# Fitting an antibody to a beta-hydroxyacyl-ACP dehydratase

A surface that mixes exposed backbone, small hydrophobic patches and charges of both signs poses a difficult problem: a binder must cover the nonpolar parts without stripping water from polar groups it cannot partner. Here an antibody Fv meets such a site on a beta-hydroxyacyl-ACP dehydratase from unclassified Nitrospirota.

Target sequence: MAGPAREGAALRARFQFPPEFIGFQGHFPQKKILPGVCQIQLVLSMLEKETLKQIALKEVVLAKYFSPVFPDEEIVCVIGDIGNGAGEHVLKAAISKGAAKVAELKLKVVLAGGKKA

Starting Fv: VH: EVQLQESGPSLVKPSQTLSLTCSVTGDSVTSFTWSWIRKFPGNKLEYMGYIFSSGSTYYHPSLKSRISITRDTSKNQYYLQLNSVTTEDTATYYCASGGGKVWGAGTTVTVSS VL: DIVLTQSPATLSVTPGDSVSLSCRASQSIDDNLHWYQQKSHESPRLLIKYADVLMSGIPSRFSGSGSGTDFTLSINSVETEDFGMYFCQQSYDDPRTFGGGTKLEIK

The two are predicted to dock like this:
Amino acid sequence: MAGPAREGAALRARFQFPPEFIGFQGHFPQKKILPGVCQIQLVLSMLEKETLKQIALKEVVLAKYFSPVFPDEEIVCVIGDIGNGAGEHVLKAAISKGAAKVAELKLKVVLAGGKKA
Amino acid sequence: EVQLQESGPSLVKPSQTLSLTCSVTGDSVTSFTWSWIRKFPGNKLEYMGYIFSSGSTYYHPSLKSRISITRDTSKNQYYLQLNSVTTEDTATYYCASGGGKVWGAGTTVTVSS
Amino acid sequence: DIVLTQSPATLSVTPGDSVSLSCRASQSIDDNLHWYQQKSHESPRLLIKYADVLMSGIPSRFSGSGSGTDFTLSINSVETEDFGMYFCQQSYDDPRTFGGGTKLEIK
Repeated sequence: MAGPAREGAALRARFQFPPEFIGFQGHFPQKKILPGVCQIQLVLSMLEKETLKQIALKEVVLAKYFSPVFPDEEIVCVIGDIGNGAGEHVLKAAISKGAAKVAELKLKVVLAGGKKA
Repeated sequence: EVQLQESGPSLVKPSQTLSLTCSVTGDSVTSFTWSWIRKFPGNKLEYMGYIFSSGSTYYHPSLKSRISITRDTSKNQYYLQLNSVTTEDTATYYCASGGGKVWGAGTTVTVSS
Repeated sequence: DIVLTQSPATLSVTPGDSVSLSCRASQSIDDNLHWYQQKSHESPRLLIKYADVLMSGIPSRFSGSGSGTDFTLSINSVETEDFGMYFCQQSYDDPRTFGGGTKLEIK
């Protein structure tokens, strides 16, 4: 997995999950599909890496899932207009697989004021 | 709470360099994105540029040849430098957090001979 | 550059009236549209992010709607502290741009 990269004010990263990824356990026994909660988690992980802050999810304002993500498929996550500072922030993230939409997320997050350990 | 405060001259002569400081409290200047925005007479707002957590910068294309945004982590400040100013650079200058949640009070800079 | 056109330029109302402010983008920006309030002698205050997400601490009489090119900020029952300038701002593409503003003033 390559680390996040800046594209103007947006943050972009690529992800790929092997069949052994623990997030596929039980989801689903006959066809592994990346759970929506894991997609939210990778957005938070991108933010933690970029900001060097602990990020807590306060609210999922919107989560739309358009396409399933199977093992070994490469997806791209883009987080637009990253807010800053301690406290509550609203962000928007889009996940795609090639030209196809995978997910659209609007999240309220809380960024800790301190440095990441 | 995060607070931002601009400081610098209120009067600059044409062709000189405008230098402003934004003092950040309640957060590290190295975390996230910090921006400079100006408001012209007549209420036109312009994003001048921003500095990312990595230290990389983005500048408005019309300013790219004469703008510099830098930071000093030991003082927890970031800076605007605008070279070769003209009367068209007269504006109120704000520092702000990248997402626009926190703004400084603004400092009015007049460019006049 | 993406141009944001705000209308009307001035809106004169009596406290208690409900109003809608328009922002139109020169191209689709999805929901990457944000609303700010700026009162006299104050810095801008972020009201709404991503067209319809109300920021913490902003009164519930404020709401936003729209997607694509047409966006609306609504104020249900205007209060005296609401008078001032309102700006929309897009974050779809760089350079980030602001609309020209709508002045909300007392009739």

All structures are predicted, and every change in binding is a computational model's assessment of them, not a measurement. The prefixes H: and L: mark the antibody's heavy and light chains, each numbered sequentially, and target residues have no prefix. Each variant is made from the template, the best design so far.

## H:Phe32 to Trp and H:Phe52 to Tyr

In CDR-H1, H:Phe32 rests against Thr51, Ile82, Gly83, Asn84 and Leu111. In CDR-H2, H:Phe52 covers Arg6, Gly8 and Ala9. Enlarging both rings leaves predicted affinity about the same, and the template stays.

The tryptophan reaches Leu47 and Glu50 but leaves Gly83 and Leu111, while the tyrosine loses Arg6. The extra bulk seems merely to redistribute contact.

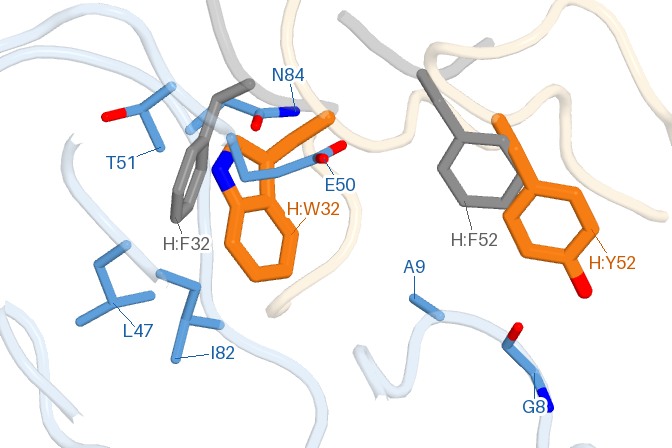
H:Phe32 to Trp and H:Phe52 to Tyr near Ala9, Glu50 and Ile82, with old side chains gray, new ones orange and target residues blue. Dashes in these pictures mark polar contacts in a single prediction; the text goes by what most predictions agree on, which may be fewer bonds.

## H:Phe32 to Lys and H:Gly99 to Ala

H:Phe32 occupies the patch around Ile82, and H:Gly99 in CDR-H3 grazes Asp81, Ile82 and Gly83. This variant ranks far worse and cannot be placed reliably on the target. A charge may suit the aromatic ring's site poorly, or the added methyl group may crowd the target's loop.

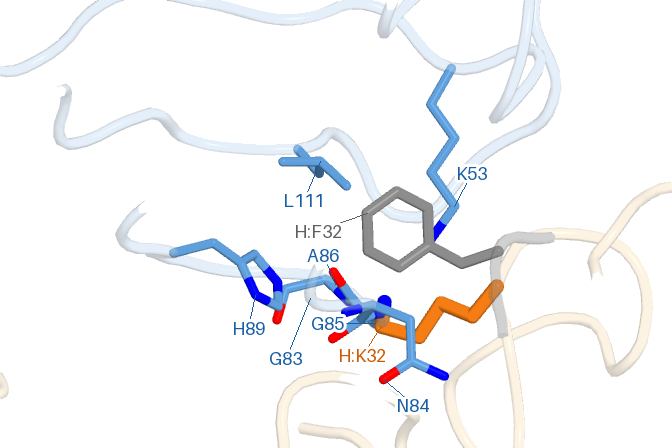
H:Phe32 to Lys, overlaid on the template's pose near Gly83, Asn84 and Leu111.

## H:Phe32 to Tyr and L:Leu54 to Phe

The ring beside Ile82 gains a hydroxyl, and L:Leu54, which brushes Lys108 from CDR-L2, becomes aromatic. The pair is predicted to weaken binding. No dependable pose emerges, so contacts cannot show which replacement is responsible.

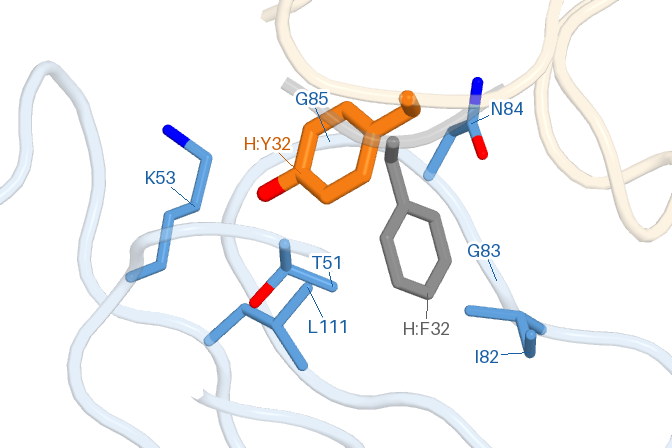
H:Phe32 to Tyr among Thr51, Ile82 and Leu111.

## H:Gly100 to Phe and L:Lys49 to Arg

H:Gly100 in CDR-H3 has no lasting target contact, while the framework residue L:Lys49 leans on Val90. The variant is predicted to bind more tightly and becomes the template.

The arginine stays against Val90 and hydrogen-bonds to the backbone of Asp81 and Val90, a natural role for a guanidinium group. Elsewhere, H:Tyr50 bonds to the backbone of Gly8 and Ala9, and H:Phe32 trades Leu111 for Glu50. These bonds may help, but so might H:Phe100, which makes no steady contact yet could shape its loop.

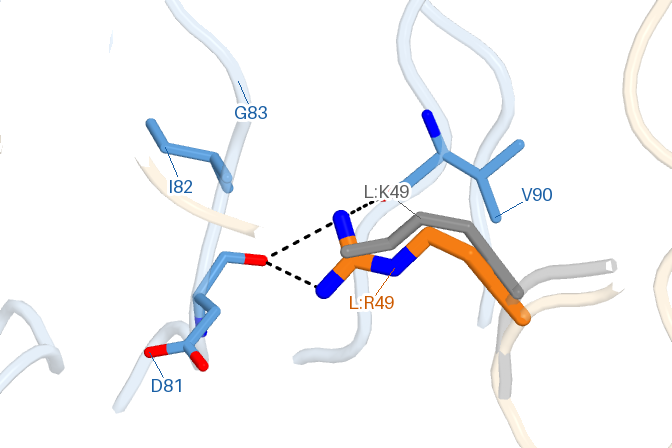
L:Lys49 to Arg beside Asp81 and Val90.

## H:Phe52 to Tyr, L:Asp30 to Leu and L:Arg96 to Met

H:Phe52 lies against Arg6, L:Asp30 in CDR-L1 just reaches Lys92, and L:Arg96 in CDR-L3 forms a salt bridge with Asp81. Predicted affinity decreases. Removing charges near oppositely charged partners may contribute, but the pose is too uncertain to establish a cause.

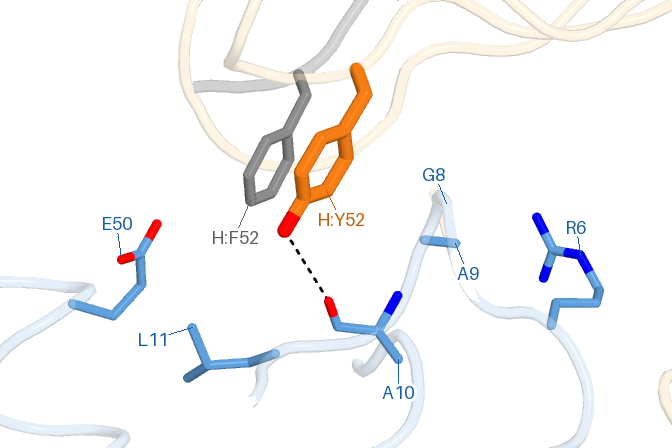
H:Phe52 to Tyr near Arg6, Ala9 and Leu11.

## H:Thr33 to Gln and L:Asn32 to Asp

H:Thr33 in CDR-H1 hydrogen-bonds to Arg6, as L:Asn32 in CDR-L1 does to Lys92. This variant is expected to be a stronger binder, and both replacements enter the template.

L:Asp32 turns the hydrogen bond into a salt bridge with little change in shape. H:Gln33 gives up Arg6 and bonds to Asn84 through its backbone, while H:Tyr50 loses Ala9. The new charge pair is a plausible source of the gain, although its effect is not isolated.

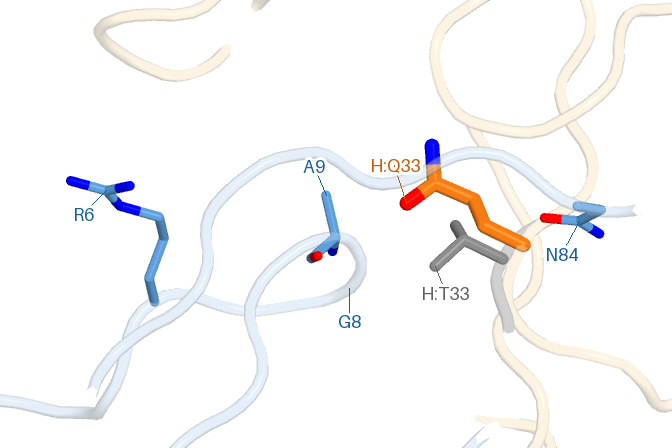
H:Thr33 to Gln with Arg6, Ala9 and Asn84.

## H:Asp27 to Asn, L:Asp32 to Thr and L:Ser56 to Leu

H:Asp27 in CDR-H1 pairs with Lys53 and bonds to the Gly85 backbone. L:Asp32 pairs with Lys92, and L:Ser56 in CDR-L2 hydrogen-bonds to Lys58 and Glu88. The variant is predicted to bind more weakly.

The asparagine holds only a hydrogen bond to Lys53, the threonine scarcely reaches Lys92, and the leucine simply rests on Glu88. New contacts from H:Phe52 and H:Gly99 apparently cannot repay the lost polar interactions.

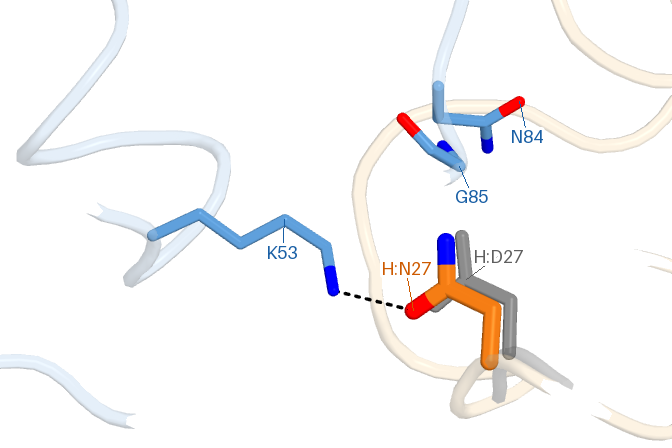
H:Asp27 to Asn near Lys53, Asn84 and Gly85.

## H:Gln33 to Ser, L:Met55 to Glu and L:Arg96 to Gln

The H:Gln33 backbone bonds to Asn84, L:Met55 in CDR-L2 touches Val90, and L:Arg96 pairs with Asp81. The variant ranks level with the template, which is retained.

Serine preserves the backbone bond, but the glutamate only skims Val90 and the Asp81 salt bridge disappears. Compensation may come from L:Asp30 pairing with Lys92 and the H:Gly99 backbone bonding to Asp81.

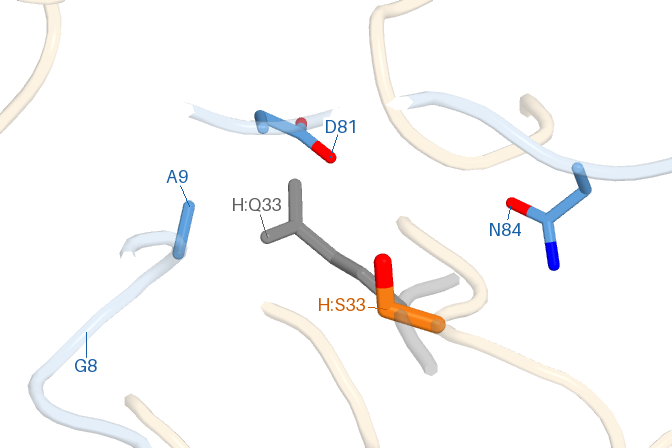
H:Gln33 to Ser beside Asp81 and Asn84.

## H:Phe32 to Trp and H:Gly98 to Arg

H:Phe32 now sits against Leu11, Glu50 and Ile82, while H:Gly98 in CDR-H3 lightly touches Ile82, Gly83 and Asn84. A weaker binder is expected from these replacements.

The tryptophan exchanges Glu50 for Thr51 and Asn84. The arginine pairs with Asp81, bonds to the Ala9 backbone and lies against Ile82. These added contacts do not explain the decline; burying a large charged group where glycine stood may cost more than it returns.

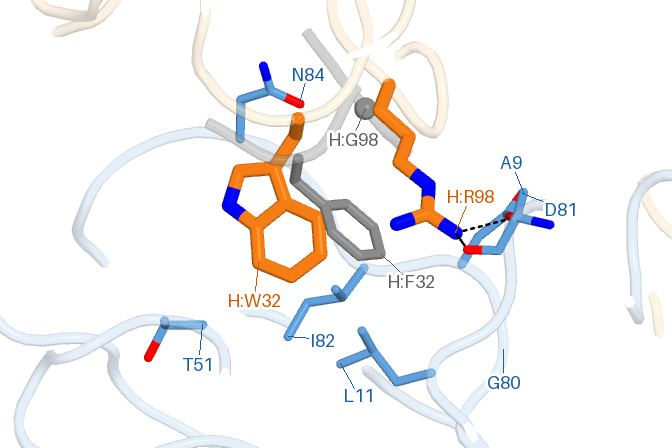
H:Phe32 to Trp and H:Gly98 to Arg around Leu11, Asp81 and Ile82.

## H:Ser53 to Phe and L:Tyr50 to Leu

H:Ser53 in CDR-H2 grazes Glu50. L:Tyr50 in CDR-L2 spans Val90, Leu91, Lys92 and Lys106, with a bond from its backbone to Lys106. The variant ranks worse.

Leucine keeps the same partners and the phenylalanine reaches Leu11, but H:Phe32 loses Glu50, H:Phe52 loses Gly8 and L:Val53 loses Val61. Leucine may cover the strands less well than a flat ring, or the new phenylalanine may displace its neighbours.

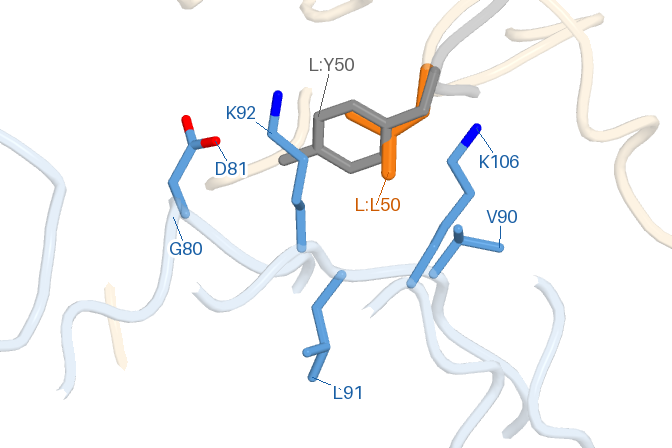
L:Tyr50 to Leu against Val90, Leu91, Lys92 and Lys106.

## H:Tyr50 to Ile and H:Thr57 to Gly

Within CDR-H2, H:Tyr50 touches Gly8 and H:Thr57 has no regular target partner. Predicted affinity is essentially unchanged, so the template stands. Neither new residue engages the target, which suggests that the Gly8 contact matters little here.

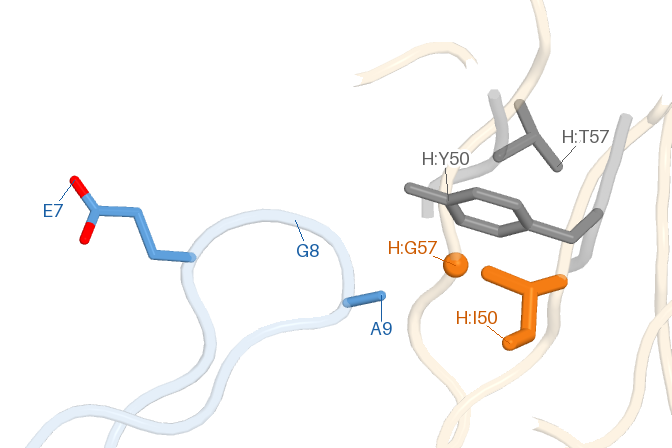
H:Tyr50 to Ile and H:Thr57 to Gly near Glu7, Gly8 and Ala9.

## H:Lys101 to Thr and L:Arg49 to Lys

H:Lys101 in CDR-H3 bonds to the target backbone at Glu88, and L:Arg49 does so at Asp81 and Val90. The variant ranks about the same and is not adopted.

All these bonds vanish. The threonine brushes Gly83, Asn84 and His89, and the lysine still rests on Val90. Such hydrogen bonds may bring little net benefit in this template, since water can serve the same groups.

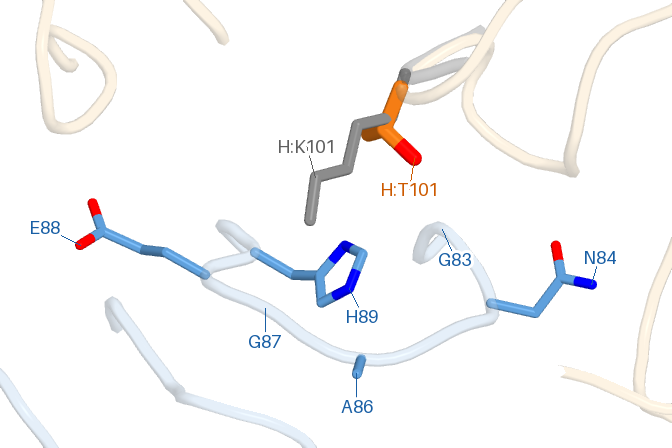
H:Lys101 to Thr near Asn84, Glu88 and His89.

## L:Asp31 to Thr and L:Arg49 to Thr

L:Asp31 in CDR-L1 bridges Lys92 and Lys106 but lies near the like charge of Glu104. L:Arg49 holds the backbone of Asp81 and Val90. Binding is predicted to stay much the same, and the template is kept.

L:Thr31 hydrogen-bonds to both lysines, and L:Thr49 retains only the packing against Val90. Neighbouring L:Asp30 takes up a salt bridge to Lys92, itself close to Glu104, and may cushion the change.

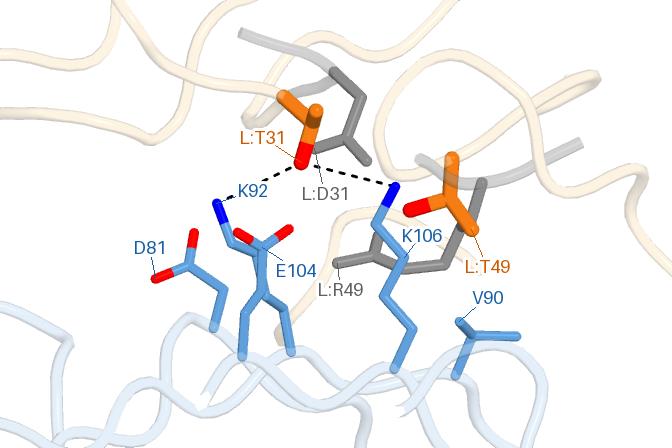
L:Asp31 to Thr and L:Arg49 to Thr with Val90, Lys92, Glu104 and Lys106.

## L:Asp32 to Tyr and L:Tyr50 to Glu

L:Asp32 pairs with Lys92, beside the strand surface that L:Tyr50 covers. Predicted affinity decreases sharply, and the variant finds no trustworthy pose. Likely causes are the exchange of a charge partner for a bulky ring and the placement of a carboxylate over nonpolar Val90 and Leu91.

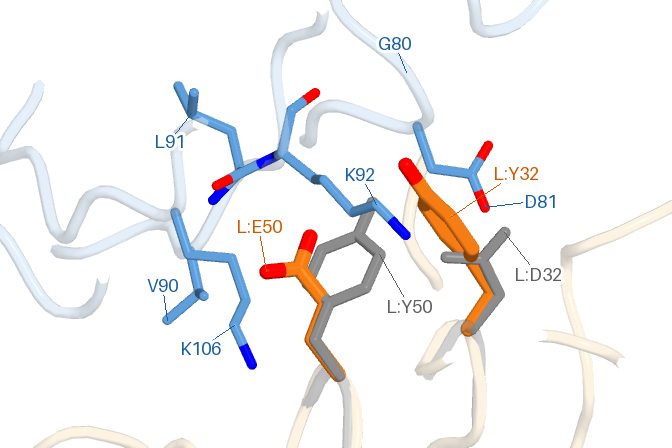
L:Tyr50 to Glu and L:Asp32 to Tyr, overlaid on the template's pose near Val90, Lys92 and Lys106.

## H:Ser31 to Val, H:Gln33 to Thr and L:Arg96 to Trp

H:Ser31 and H:Gln33 both bond to Asn84 through their backbones, and L:Arg96 pairs with Asp81. Together the replacements are predicted to strengthen binding, and the variant becomes the template.

The valine lies against Glu50, Thr51 and Asn84. The restored threonine touches Ala9 and hydrogen-bonds to Asp81, and the tryptophan covers both residues. H:Asp27 also gains Asn84, while L:Ser56 loses its bond to Glu88. Broader packing, with Asp81 still given a polar partner, probably outweighs the lost salt bridge.

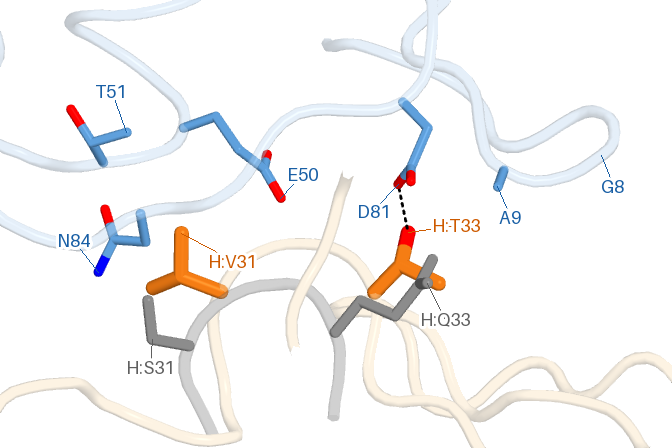
H:Ser31 to Val and H:Gln33 to Thr among Ala9, Thr51, Asp81 and Asn84.

## H:Lys101 to Gly and L:Arg49 to Lys

H:Lys101 bonds to the Glu88 backbone and now lies against His89, while L:Arg49 still holds Asp81 and Val90. The variant is predicted to bind far more weakly.

Glycine makes no steady contact, lysine keeps only the Val90 packing, and H:Asp27 and H:Val31 lose packing against Asn84. Because L:Lys49 is tolerated alongside H:Thr101, suspicion falls on the glycine, which may loosen CDR-H3, although the templates also differ.

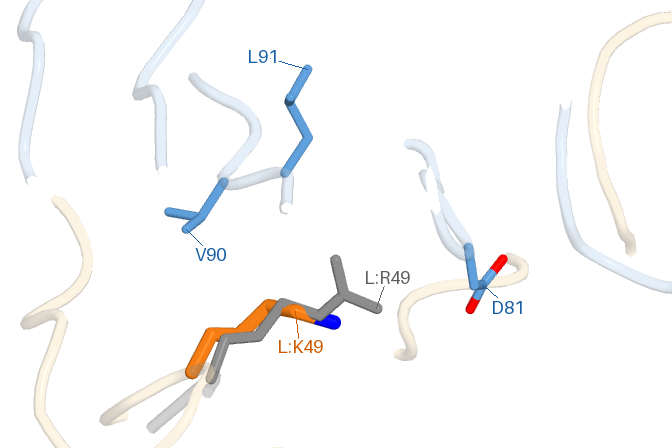
L:Arg49 to Lys beside Asp81, Val90 and Leu91.

## L:Asp31 to Gly and L:Arg49 to Gly

L:Asp31 pairs with Lys92 and Lys106, and L:Arg49 both covers Val90 and bonds to nearby backbone. This variant is expected to be a much weaker binder.

L:Gly31 hardly reaches Lys92 and L:Gly49 loses contact, although L:Asp30 again pairs with Lys92. Threonines at these positions are tolerated in an earlier template, so the penalty probably reflects missing side chains or added flexibility more than missing charges.

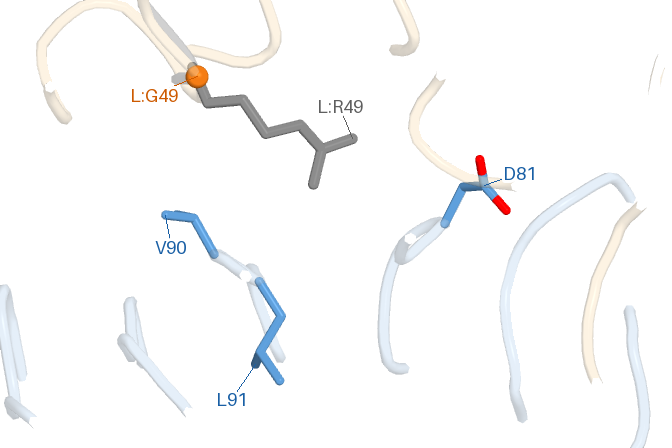
L:Arg49 to Gly beside Asp81, Val90 and Leu91.

## The resulting design

The best design is the variant made by H:Ser31 to Val, H:Gln33 to Thr and L:Arg96 to Trp. It also carries H:Phe100, L:Asp32 and L:Arg49, ranks far better than the start, and has a confidently predicted interface.

Final Fv: VH: EVQLQESGPSLVKPSQTLSLTCSVTGDSVTVFTWSWIRKFPGNKLEYMGYIFSSGSTYYHPSLKSRISITRDTSKNQYYLQLNSVTTEDTATYYCASGGFKVWGAGTTVTVSS VL: DIVLTQSPATLSVTPGDSVSLSCRASQSIDDDLHWYQQKSHESPRLLIRYADVLMSGIPSRFSGSGSGTDFTLSINSVETEDFGMYFCQQSYDDPWTFGGGTKLEIK

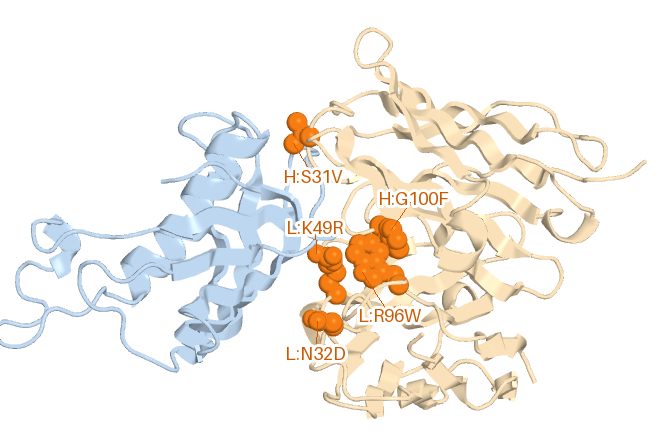
The final complex, with the target pale blue, the binder pale orange and side chains that differ from the start as orange spheres.

## What this target asks of a binder

Every variant combines replacements, so preferences at single positions are inferences. The predictions favor phenylalanine at H:32, between Leu11, Thr51 and Ile82, and tyrosine at L:50, across Val90, Leu91 and the adjacent lysines. They also favor the combination of valine at H:31, threonine at H:33 and tryptophan at L:96, which extends packing while giving Asp81 a hydrogen bond.

Lys92 and Lys106 appear best met by aspartate at L:32 and an acidic or small polar residue at L:31, while aspartate at H:27 suits the loop at Asn84 and Gly85. Arginine at L:49 is favored together with phenylalanine at H:100, though lysine or threonine can maintain the Val90 contact.

The predictions disfavor variants that put glycine at H:101 or at L:31 and L:49, a charge in place of H:Phe32 or L:Tyr50, or a larger residue at H:Gly98 or H:Gly99, close against the target's loop.